The most distinctive residue at this site is a tryptophan on a helix of the target, a cyanobacterial (Cyanophyceae) SocA family protein whose sequence may be one domain of a larger chain. Its broad aromatic face sits among greasy neighbours, with charged residues close by. The binder is a 64-residue minibinder.

Target sequence: MAETTANAVADYIICFYHQHGDLIANLKLQKLVYYAQAWYLGLYNKPLFDEEFQAWVSGPVQPELYERFKKYQWNPISEHKHVVLPEHIEEHLQEIIQVYGKYEAYYLERMTQAEEPWIKARAGIPLDQSSNAAISQGDMQRFYQPTSDGEEKEANSAESNSQTEGKDSRKAAVR

Starting binder sequence: DDDDDDDEAFDALEASAPSEEEKEVVRRVRRAPSRRAKERLVRRGFSRGSISPRLEFQLRRLLR

Computed backbone of the complex, before any changes:
Amino acid sequence: MAETTANAVADYIICFYHQHGDLIANLKLQKLVYYAQAWYLGLYNKPLFDEEFQAWVSGPVQPELYERFKKYQWNPISEHKHVVLPEHIEEHLQEIIQVYGKYEAYYLERMTQAEEPWIKARAGIPLDQSSNAAISQGDMQRFYQPTSDGEEKEANSAESNSQTEGKDSRKAAVR
Amino acid sequence: DDDDDDDEAFDALEASAPSEEEKEVVRRVRRAPSRRAKERLVRRGFSRGSISPRLEFQLRRLLR
Repeated sequence: MAETTANAVADYIICFYHQHGDLIANLKLQKLVYYAQAWYLGLYNKPLFDEEFQAWVSGPVQPELYERFKKYQWNPISEHKHVVLPEHIEEHLQEIIQVYGKYEAYYLERMTQAEEPWIKARAGIPLDQSSNAAISQGDMQRFYQPTSDGEEKEANSAESNSQTEGKDSRKAAVR
Repeated sequence: DDDDDDDEAFDALEASAPSEEEKEVVRRVRRAPSRRAKERLVRRGFSRGSISPRLEFQLRRLLR
């Protein structure tokens, strides 16, 4: 049972930017919402929201959010809706904005494209070919789990040979 | 002592950092003389590109 929705997280981020006299466009919003989910999974072992990200050529994209904001193209999003979120979620989102919000969308895009969750969802798909493959929440959870107790041996084993976490070849080969 | 627990966490972050530049970021933060000085360094002491967002987020979490 998820704590909120991708739309509520997006609305919060947009309003946060506007309240601080800043603007945000669709592509950057997608990356911030992605990192909010990824770190929440890694830190708390449960999803912040249930909506899936897909492994598009341009990095992780939540398709319903994309459709909602694509009318702005590369321009700043001018709409905003008030949303009330629990304090712990607001604190999480503010930390995401503070850390990731200083980077432009293109930089964030390239970062996500270098990280295992997106890469594994794209396995077997040409890099320039469209895909709606879901990015595994389990892969996000594992990748963003904080370094635990300095134990590198277990992480190396899990990284080199995990079949369930490494990706389902059938999903990557759907096309 | 809390310093011993922080030492293990800093060791792990340094070991997992993907480049020598990021390992040096961890070392600089570790060398700061107090928890508050470490927090200030992480929040304001590095230019964009000299600390990855992943490492910055991990350091912020470690210091909370």

The tryptophan is Trp39. Around it on the target lie Leu43, Tyr44, Ile96 and Val99, with Phe143 and Tyr144 to one side and Tyr100, Tyr103 and Met111 to the other. Glu95 and Lys102 supply opposite charges, and a loop through Pro146 and Thr147 borders the site. The binder's fourth helix did most of the work at the start: its Phe57 lay against Trp39 and the greasy patch, Pro53 met the tyrosines and Met111, Glu56 paired with Lys102, and Arg60 paired with Glu95.

All structures and binding effects described here were computed, and only experiments could confirm them.

### Round 1: p.Glu56Pro

The effect of p.Glu56Pro on binding, judged against the working design, was predicted to be a large reduction. Glu56, on the fourth helix, had rested against the target's Val99 and formed a salt bridge with its Lys102. The model gave no reliable placement for Pro56, so its new contacts could not be read. Proline carries no charge to offer Lys102 and tends to disrupt helices, which probably explains the loss. Glu56 stayed.

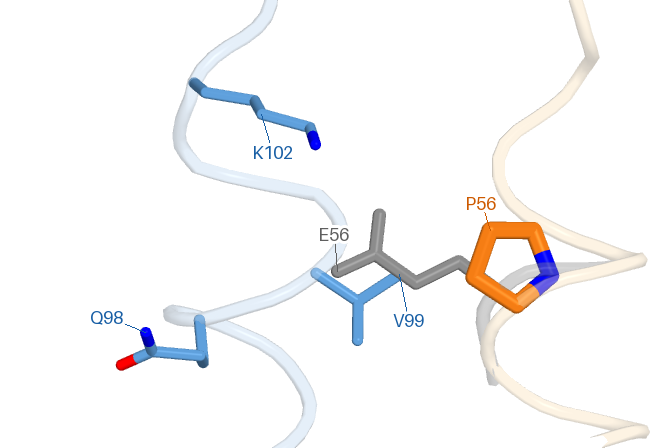
The p.Glu56Pro substitution beside the target's Val99 and Lys102, with the old side chain in gray, the new one in orange and target residues in blue. Dashes in these pictures mark polar contacts in a single prediction; some don't hold up in repeat predictions, and the text doesn't count them.

### Round 2: p.Gly49Asp

With p.Gly49Asp, the binder was predicted to hold the target more firmly. Gly49, in the loop before the fourth helix, had only grazed the target's Tyr103, and Asp49 made no lasting contact of its own. The pose shifted, and the binder's Arg60 came to lie against Gln98 of the target. These contacts do not really explain the gain. Asp49 was carried forward.

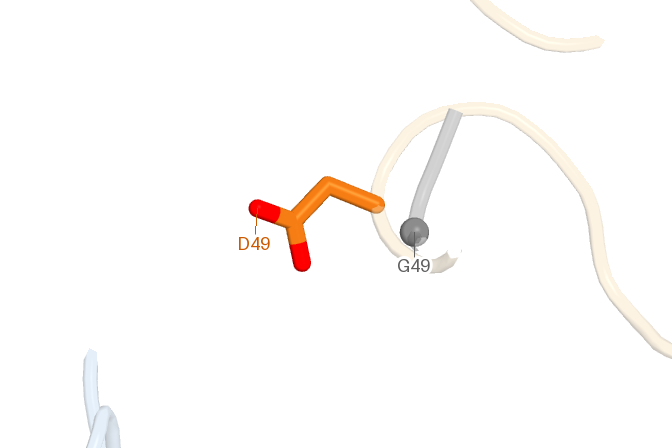
The p.Gly49Asp substitution, with the old binder laid onto the new pose and no target residue close enough to be drawn.

### Round 3: p.Arg61Trp

By the model's reckoning, the p.Arg61Trp variant was a stronger binder than the working design. Near the end of the fourth helix, Arg61 had lain along the target's Leu43 and hydrogen-bonded to its Tyr44. Trp61 gave up that hydrogen bond but covered Leu43, Tyr44 and Pro146 together. A large aromatic side chain probably suits this greasy corner better than a charged one. Trp61 joined the working design.

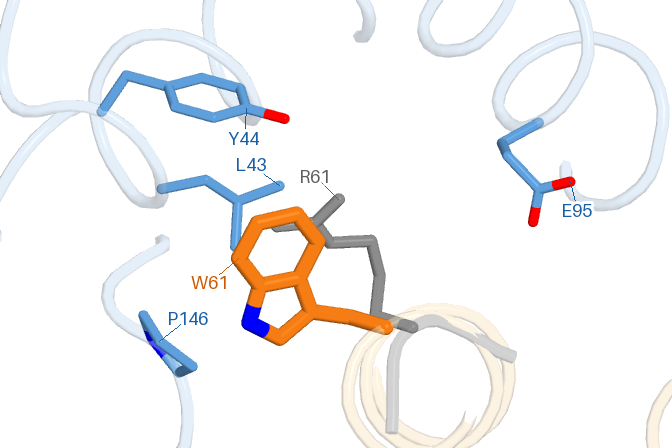
The p.Arg61Trp substitution among the target's Leu43, Tyr44, Glu95 and Pro146.

### Round 4: p.Arg54His

Binding by the p.Arg54His variant was predicted to surpass that of the working design. Arg54, on the fourth helix, had touched the target's Trp39 and Phe143 and hydrogen-bonded to the backbone of Phe143. His54 lost that bond, kept both aromatic neighbours and added Tyr144. A compact aromatic ring may simply fit better among other rings. His54 was carried forward.

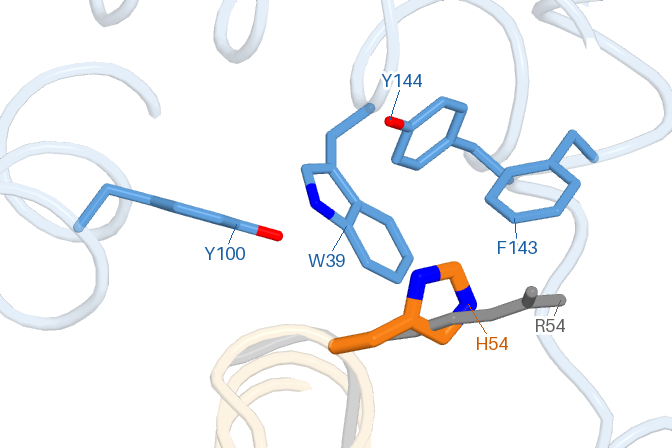
The p.Arg54His substitution near the target's Trp39, Tyr100, Phe143 and Tyr144, with the old binder laid onto the new pose.

### Round 5: p.Ala12Ile/Pro53Leu/Trp61Tyr

After p.Ala12Ile/Pro53Leu/Trp61Tyr, the binder was predicted to show a large loss in affinity relative to the working design. Ala12, on the first helix, had brushed the target's Thr147 and Ser148; Pro53 had sat against Tyr100, Tyr103 and Met111; Trp61 had covered Leu43 and Pro146. None of the replacements could be placed reliably, so the contacts do not show which one did the harm. All three were dropped.

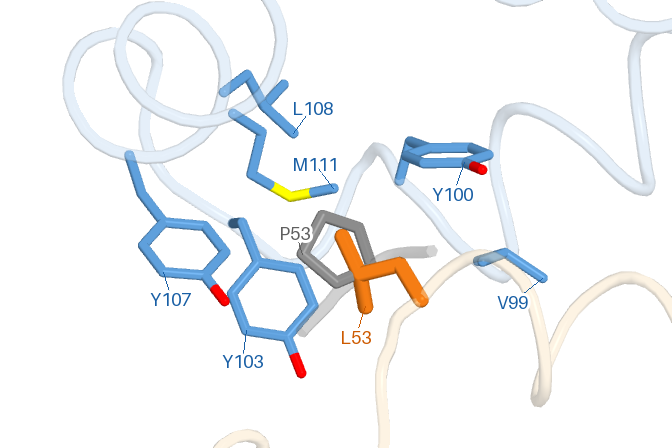
The p.Pro53Leu substitution near the target's Val99, Tyr100, Tyr103 and Met111.

### Round 6: p.Phe57Met

It was the p.Phe57Met variant whose binding was assessed next, and that binding was predicted to be about on par with the working design's. Phe57, at the centre of the fourth helix, had lain against the target's Trp39, Glu95, Ile96 and Val99. Met57 kept all of these and reached Tyr100 as well. One greasy side chain had replaced another, which probably accounts for the small effect. Phe57 was retained.

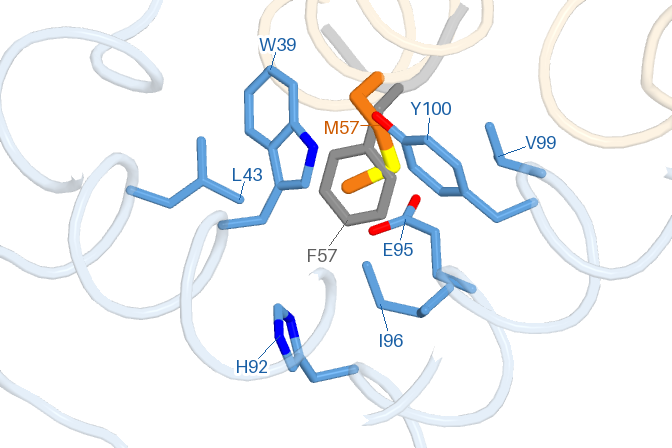
The p.Phe57Met substitution against the target's Trp39, Glu95, Ile96, Val99 and Tyr100.

### Round 7: p.Glu56Val

The effect of p.Glu56Val on binding, judged against the working design, was predicted to be a large reduction. Val56 still touched the target's Val99 but could not pair with Lys102. The pose also moved: the backbone hydrogen bond from the binder's Phe46 to Lys102 disappeared, as did the salt bridge between the binder's Arg48 and the target's Glu104. The missing negative charge is the likeliest cause. Glu56 stayed.

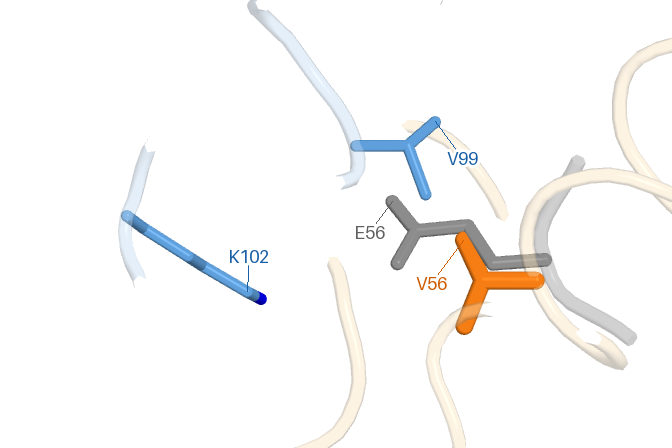
The p.Glu56Val substitution beside the target's Val99 and Lys102.

### Round 8: p.Ser16Ala

With p.Ser16Ala, the binder was predicted to hold the target about as firmly as before. Ser16, at the end of the first helix, had rested on the target's Thr147, and Ala16 kept only a faint touch there. The two side chains are both small, and the contact was probably too slight to matter much. Ser16 was kept.

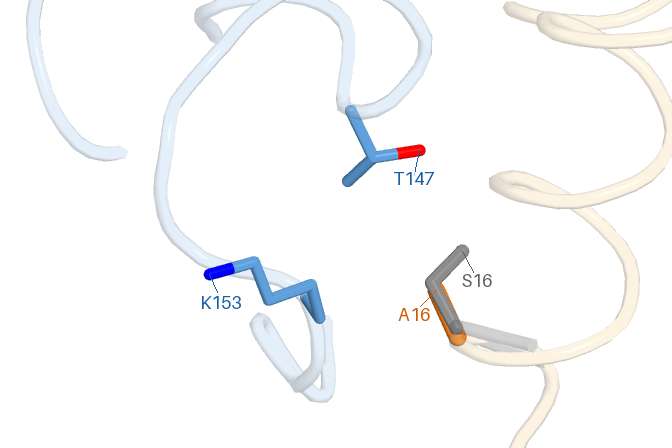
The p.Ser16Ala substitution near the target's Thr147 and Lys153.

### Round 9: p.Phe46His

By the model's reckoning, the p.Phe46His variant was a weaker binder than the working design. Phe46, on the third helix, had met the target only through its backbone, which hydrogen-bonded to Lys102. His46 made no lasting contact. The salt bridge between Arg48 and the target's Glu104 went too, although the binder's Arg43 gained one with Glu95. Losing the hold on Lys102 may explain the drop. Phe46 stayed.

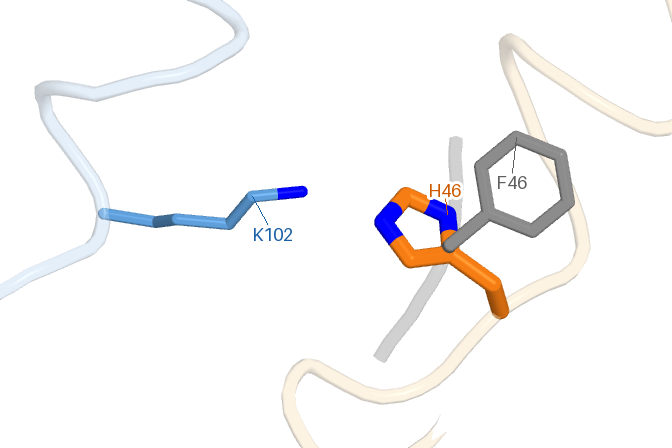
The p.Phe46His substitution beside the target's Lys102.

### Round 10: p.Glu8Asp

Binding by the p.Glu8Asp variant was predicted to resemble that of the working design. Residue 8, on the first helix, had no lasting contact with the target before or after the change. Aspartate also keeps the negative charge of glutamate, so little was likely to change. Glu8 was retained.

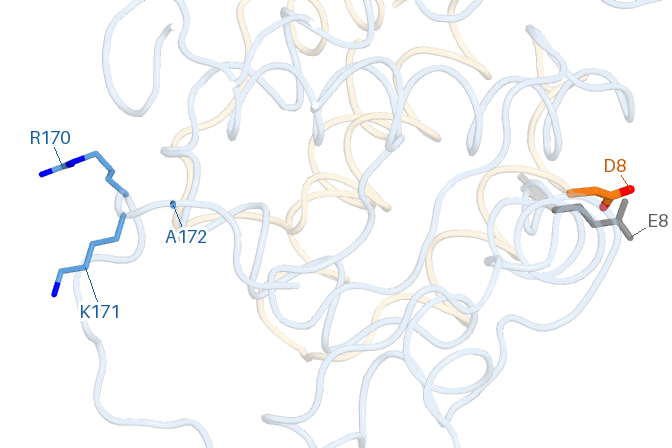
The p.Glu8Asp substitution, with the target's Arg170, Lys171 and Ala172 drawn.

### Round 11: p.Glu8Asp/Arg48Ser/Trp61Arg

After p.Glu8Asp/Arg48Ser/Trp61Arg, the binder was predicted to show a large loss in affinity relative to the working design. Ser48 lost Arg48's contact with the target's Tyr103 and its salt bridge with Glu104. Arg61 kept Leu43 and bonded to Tyr44, but no longer covered Pro146. Since p.Glu8Asp alone had been neutral, the damage probably came from the other two, whose shares cannot be separated. None was kept.

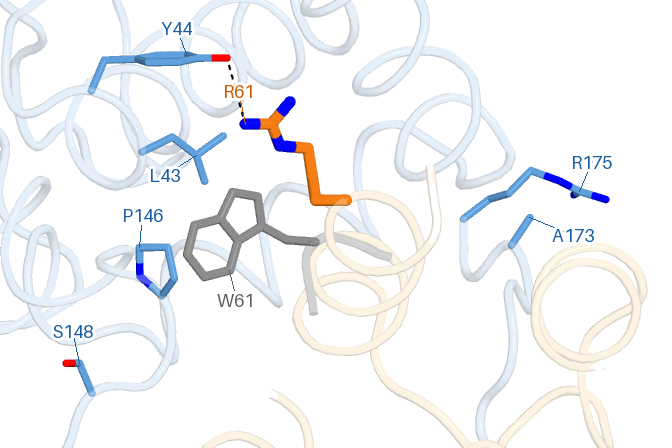
The p.Trp61Arg substitution near the target's Leu43, Tyr44 and Pro146.

### Round 12: p.Phe46Gln/Arg48Tyr/Arg60Tyr

It was the p.Phe46Gln/Arg48Tyr/Arg60Tyr variant whose binding was assessed next, and that binding was predicted to be far weaker than the working design's. At stake were the backbone bond from Phe46 to the target's Lys102, Arg48's pairing with Glu104, and Arg60's pairing with Glu95. The new side chains had no trustworthy positions. Two positive charges facing acidic residues were lost, a plausible cause, but the blame cannot be divided. The working design was unchanged.

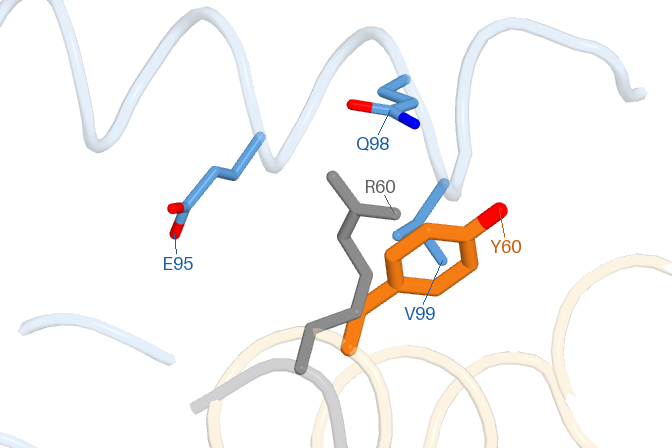
The p.Arg60Tyr substitution near the target's Glu95, Gln98 and Val99.

### Round 13: p.His54Arg/Gln58Arg/Trp61Phe

The effect of p.His54Arg/Gln58Arg/Trp61Phe on binding, judged against the working design, was predicted to be a large reduction. Arg54 regained a hydrogen bond to the backbone of the target's Phe143 but lost Tyr144. Arg58 still lay on Trp39, without Gln58's hydrogen bonds to Thr147. Phe61 touched Leu43 and Tyr44 but not Pro146. Poorer coverage of the greasy surface may have contributed, though no single change can be blamed. All three were dropped.

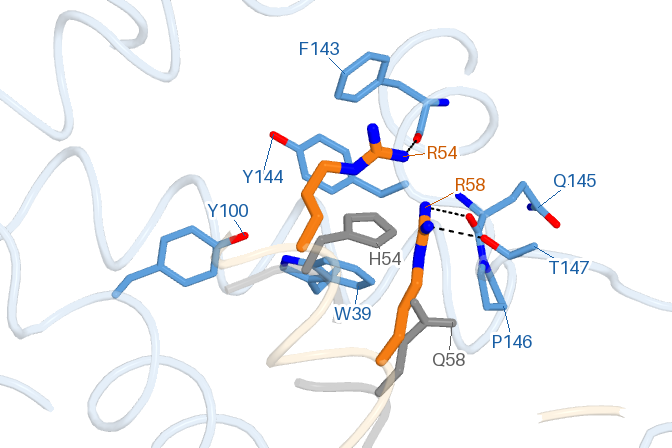
The p.His54Arg and p.Gln58Arg substitutions around the target's Trp39, Phe143, Tyr144 and Thr147.

### Round 14: p.Glu56Ser

With p.Glu56Ser, the binder was predicted to hold the target far less firmly. Ser56 only grazed the target's Val99 and lost the salt bridge with Lys102. The pose shifted, and Arg43 gained a salt bridge with Glu95 and a hydrogen bond to Gln98, which evidently did not compensate. Serine is short and uncharged, so it probably could not replace glutamate here. Glu56 stayed.

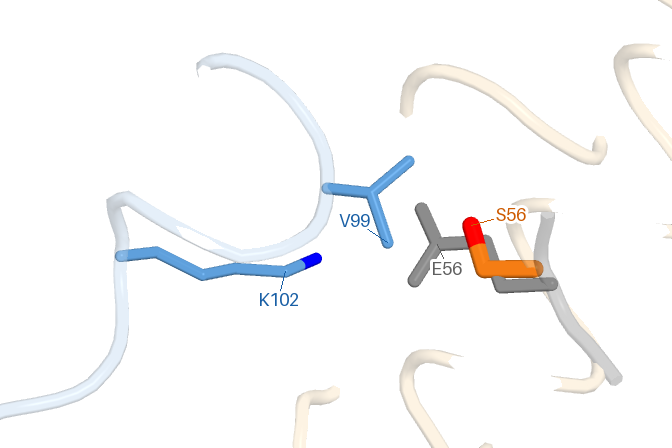
The p.Glu56Ser substitution beside the target's Val99 and Lys102.

### Round 15: p.Asp5Asn/Ala15Met/Phe57Asn

By the model's reckoning, the p.Asp5Asn/Ala15Met/Phe57Asn variant was a far weaker binder than the working design. Asp5 and Ala15, on the first helix, had made no lasting contact, whereas Phe57 had covered the target's Trp39, Ile96 and Val99. No replacement could be placed reliably. Polar asparagine is a poor match for that greasy surface and is a reasonable suspect, but it was not tested alone. Phe57 remained.

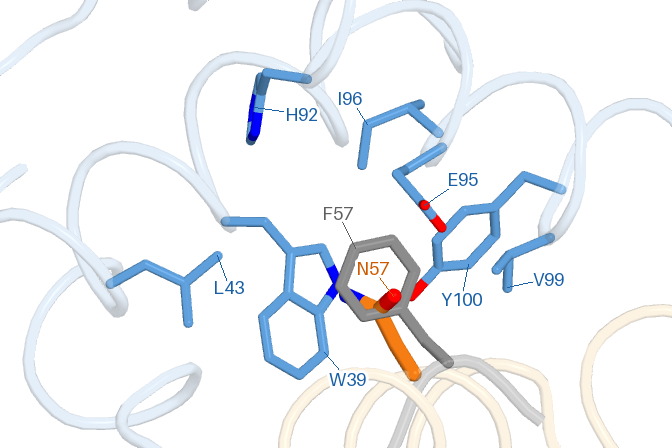
The p.Phe57Asn substitution against the target's Trp39, Glu95, Ile96 and Val99.

### Round 16: p.Phe46His/Ser47Ala/Phe57Met

Binding by the p.Phe46His/Ser47Ala/Phe57Met variant was predicted to surpass that of the working design. His46 now touched the target's Val99 and Lys102 and hydrogen-bonded to the backbone of Gln98, while its own backbone still bonded to Lys102. Met57 kept Phe57's contacts, and Ala47 just reached Lys102. Asp49 took up a salt bridge with Lys102 as Glu56 lost its own. The extra contacts of His46 may have helped, but p.Phe46His alone had been worse and p.Phe57Met alone about neutral, so the gain belongs to the set. All three were carried forward.

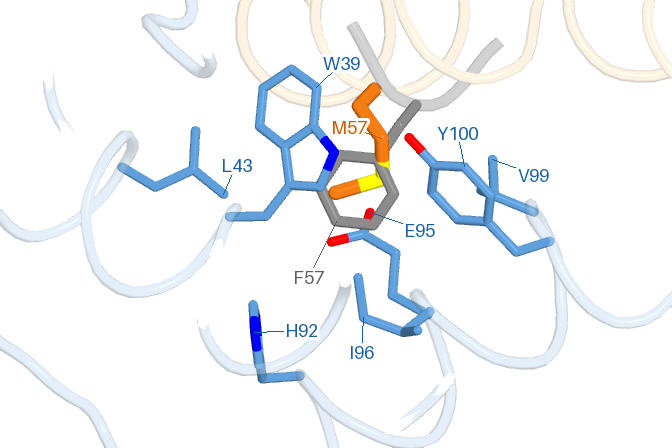
The p.Phe57Met substitution, made alongside p.Phe46His and p.Ser47Ala, against the target's Trp39, Glu95, Ile96 and Val99.

### Round 17: p.Arg60Ser

After p.Arg60Ser, the binder was predicted to show a large loss in affinity relative to the working design. Arg60, on the fourth helix, had formed a salt bridge with the target's Glu95, touched Val99 and hydrogen-bonded to Gln98. Ser60 managed only a hydrogen bond to Glu95. The pose shifted, and His46 lost its contacts with Gln98 and Val99. Serine is probably too short, and lacks the positive charge Glu95 favours. Arg60 stayed.

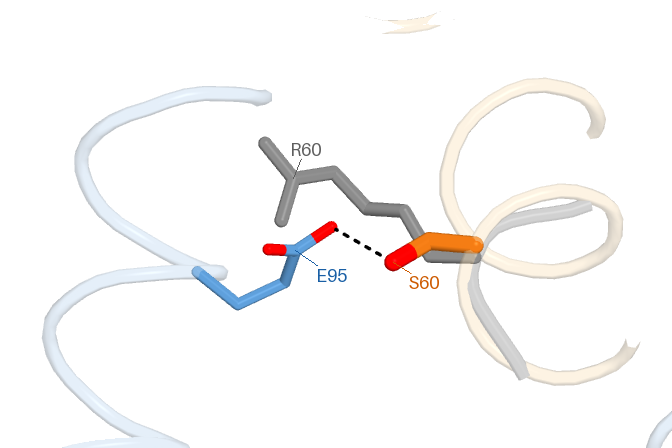
The p.Arg60Ser substitution beside the target's Glu95, with the old binder laid onto the new pose.

### Round 18: p.Pro53Ala

It was the p.Pro53Ala variant whose binding was assessed next, and that binding was predicted to be far weaker than the working design's. Pro53, at the start of the fourth helix, had filled the space between the target's Tyr100, Tyr103 and Met111; Ala53 kept only Tyr100. His46 again lost its contacts, though Glu56 regained its salt bridge with Lys102. The smaller side chain probably left the greasy surface less well covered. Pro53 stayed.

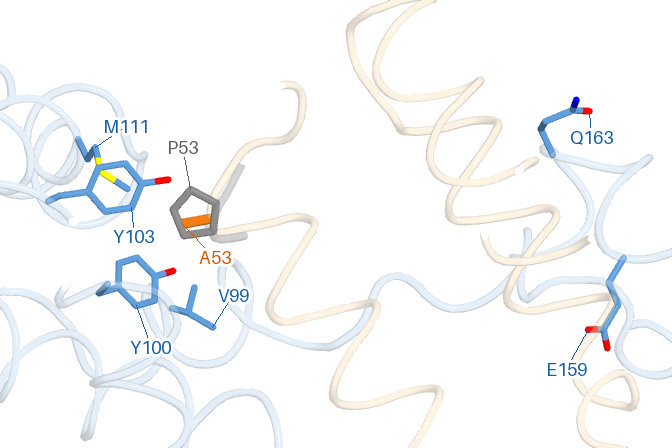
The p.Pro53Ala substitution near the target's Val99, Tyr100, Tyr103 and Met111.

### Round 19: p.Ser16Gly/Leu55Phe/Arg60Lys

The effect of p.Ser16Gly/Leu55Phe/Arg60Lys on binding, judged against the working design, was predicted to be a large reduction. Gly16 lost a faint touch on the target's Ser148 and Ala155, and residue 55 had no lasting contact either way. Lys60 stayed against Val99 but lost both the salt bridge with Glu95 and the bond to Gln98. That loss is the clearest lead, although the three changes were never separated. None was kept.

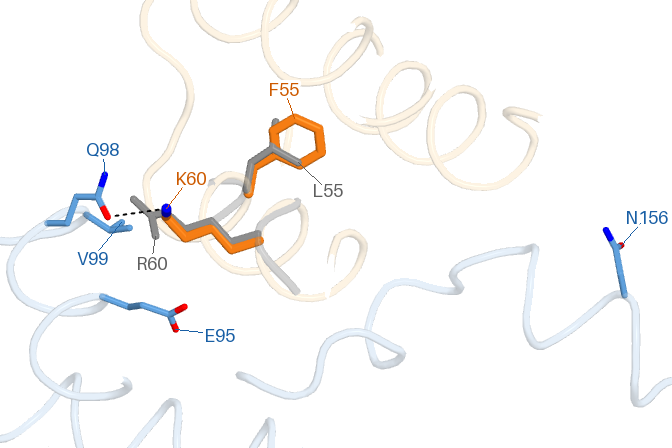
The p.Arg60Lys and p.Leu55Phe substitutions near the target's Glu95, Gln98, Val99 and Asn156.

### The final design

The best design overall was the one that emerged from round 16. It carried p.Phe46His, p.Ser47Ala, p.Gly49Asp, p.Arg54His, p.Phe57Met and p.Arg61Trp, and was predicted to bind far more strongly than the starting design.

Final binder sequence: DDDDDDDEAFDALEASAPSEEEKEVVRRVRRAPSRRAKERLVRRGHARDSISPHLEMQLRWLLR

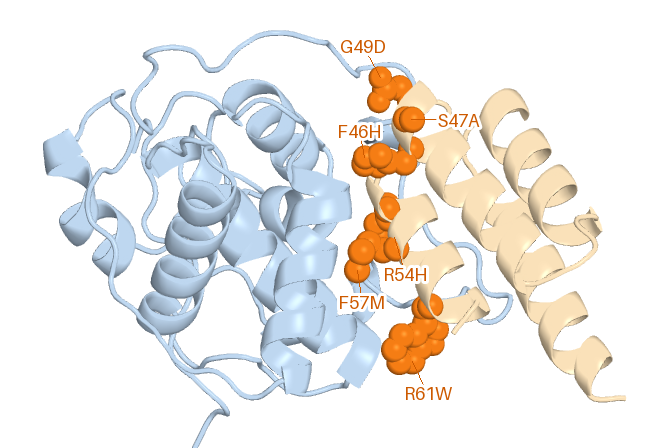
The whole final complex, with the target in pale blue, the binder in pale orange and the side chains that differ from the start shown as orange spheres.

### What this target wants from a binder

The predictions favoured a fourth helix that covered Trp39 and its greasy surroundings while answering the charges at the edge. Position 57 needed a greasy side chain: phenylalanine and methionine performed alike when exchanged alone, while asparagine appeared only in a failed combination. Position 61 favoured tryptophan over arginine against Leu43, Tyr44 and Pro146; tyrosine and phenylalanine were tried only alongside other changes. Position 54 favoured histidine over arginine beside Trp39, Phe143 and Tyr144. Proline at 53 looked hard to replace, since alanine alone cost a great deal.

Charge mattered as well. Arginine at 60 suited Glu95 and Gln98; serine alone was much worse, and lysine and tyrosine failed in company. Glutamate at 56 outperformed proline, valine and serine, all tested before Asp49 took over the pairing with Lys102, so its importance in the final design is less certain. Aspartate at 49 helped before any contact explained why. Histidine at 46 paid off only together with p.Ser47Ala and p.Phe57Met.

The predictions therefore advise against removing the charges at 56 and 60, trimming Pro53, or placing polar residues against the greasy centre. Conservative changes at positions 8 and 16 on the first helix made little difference.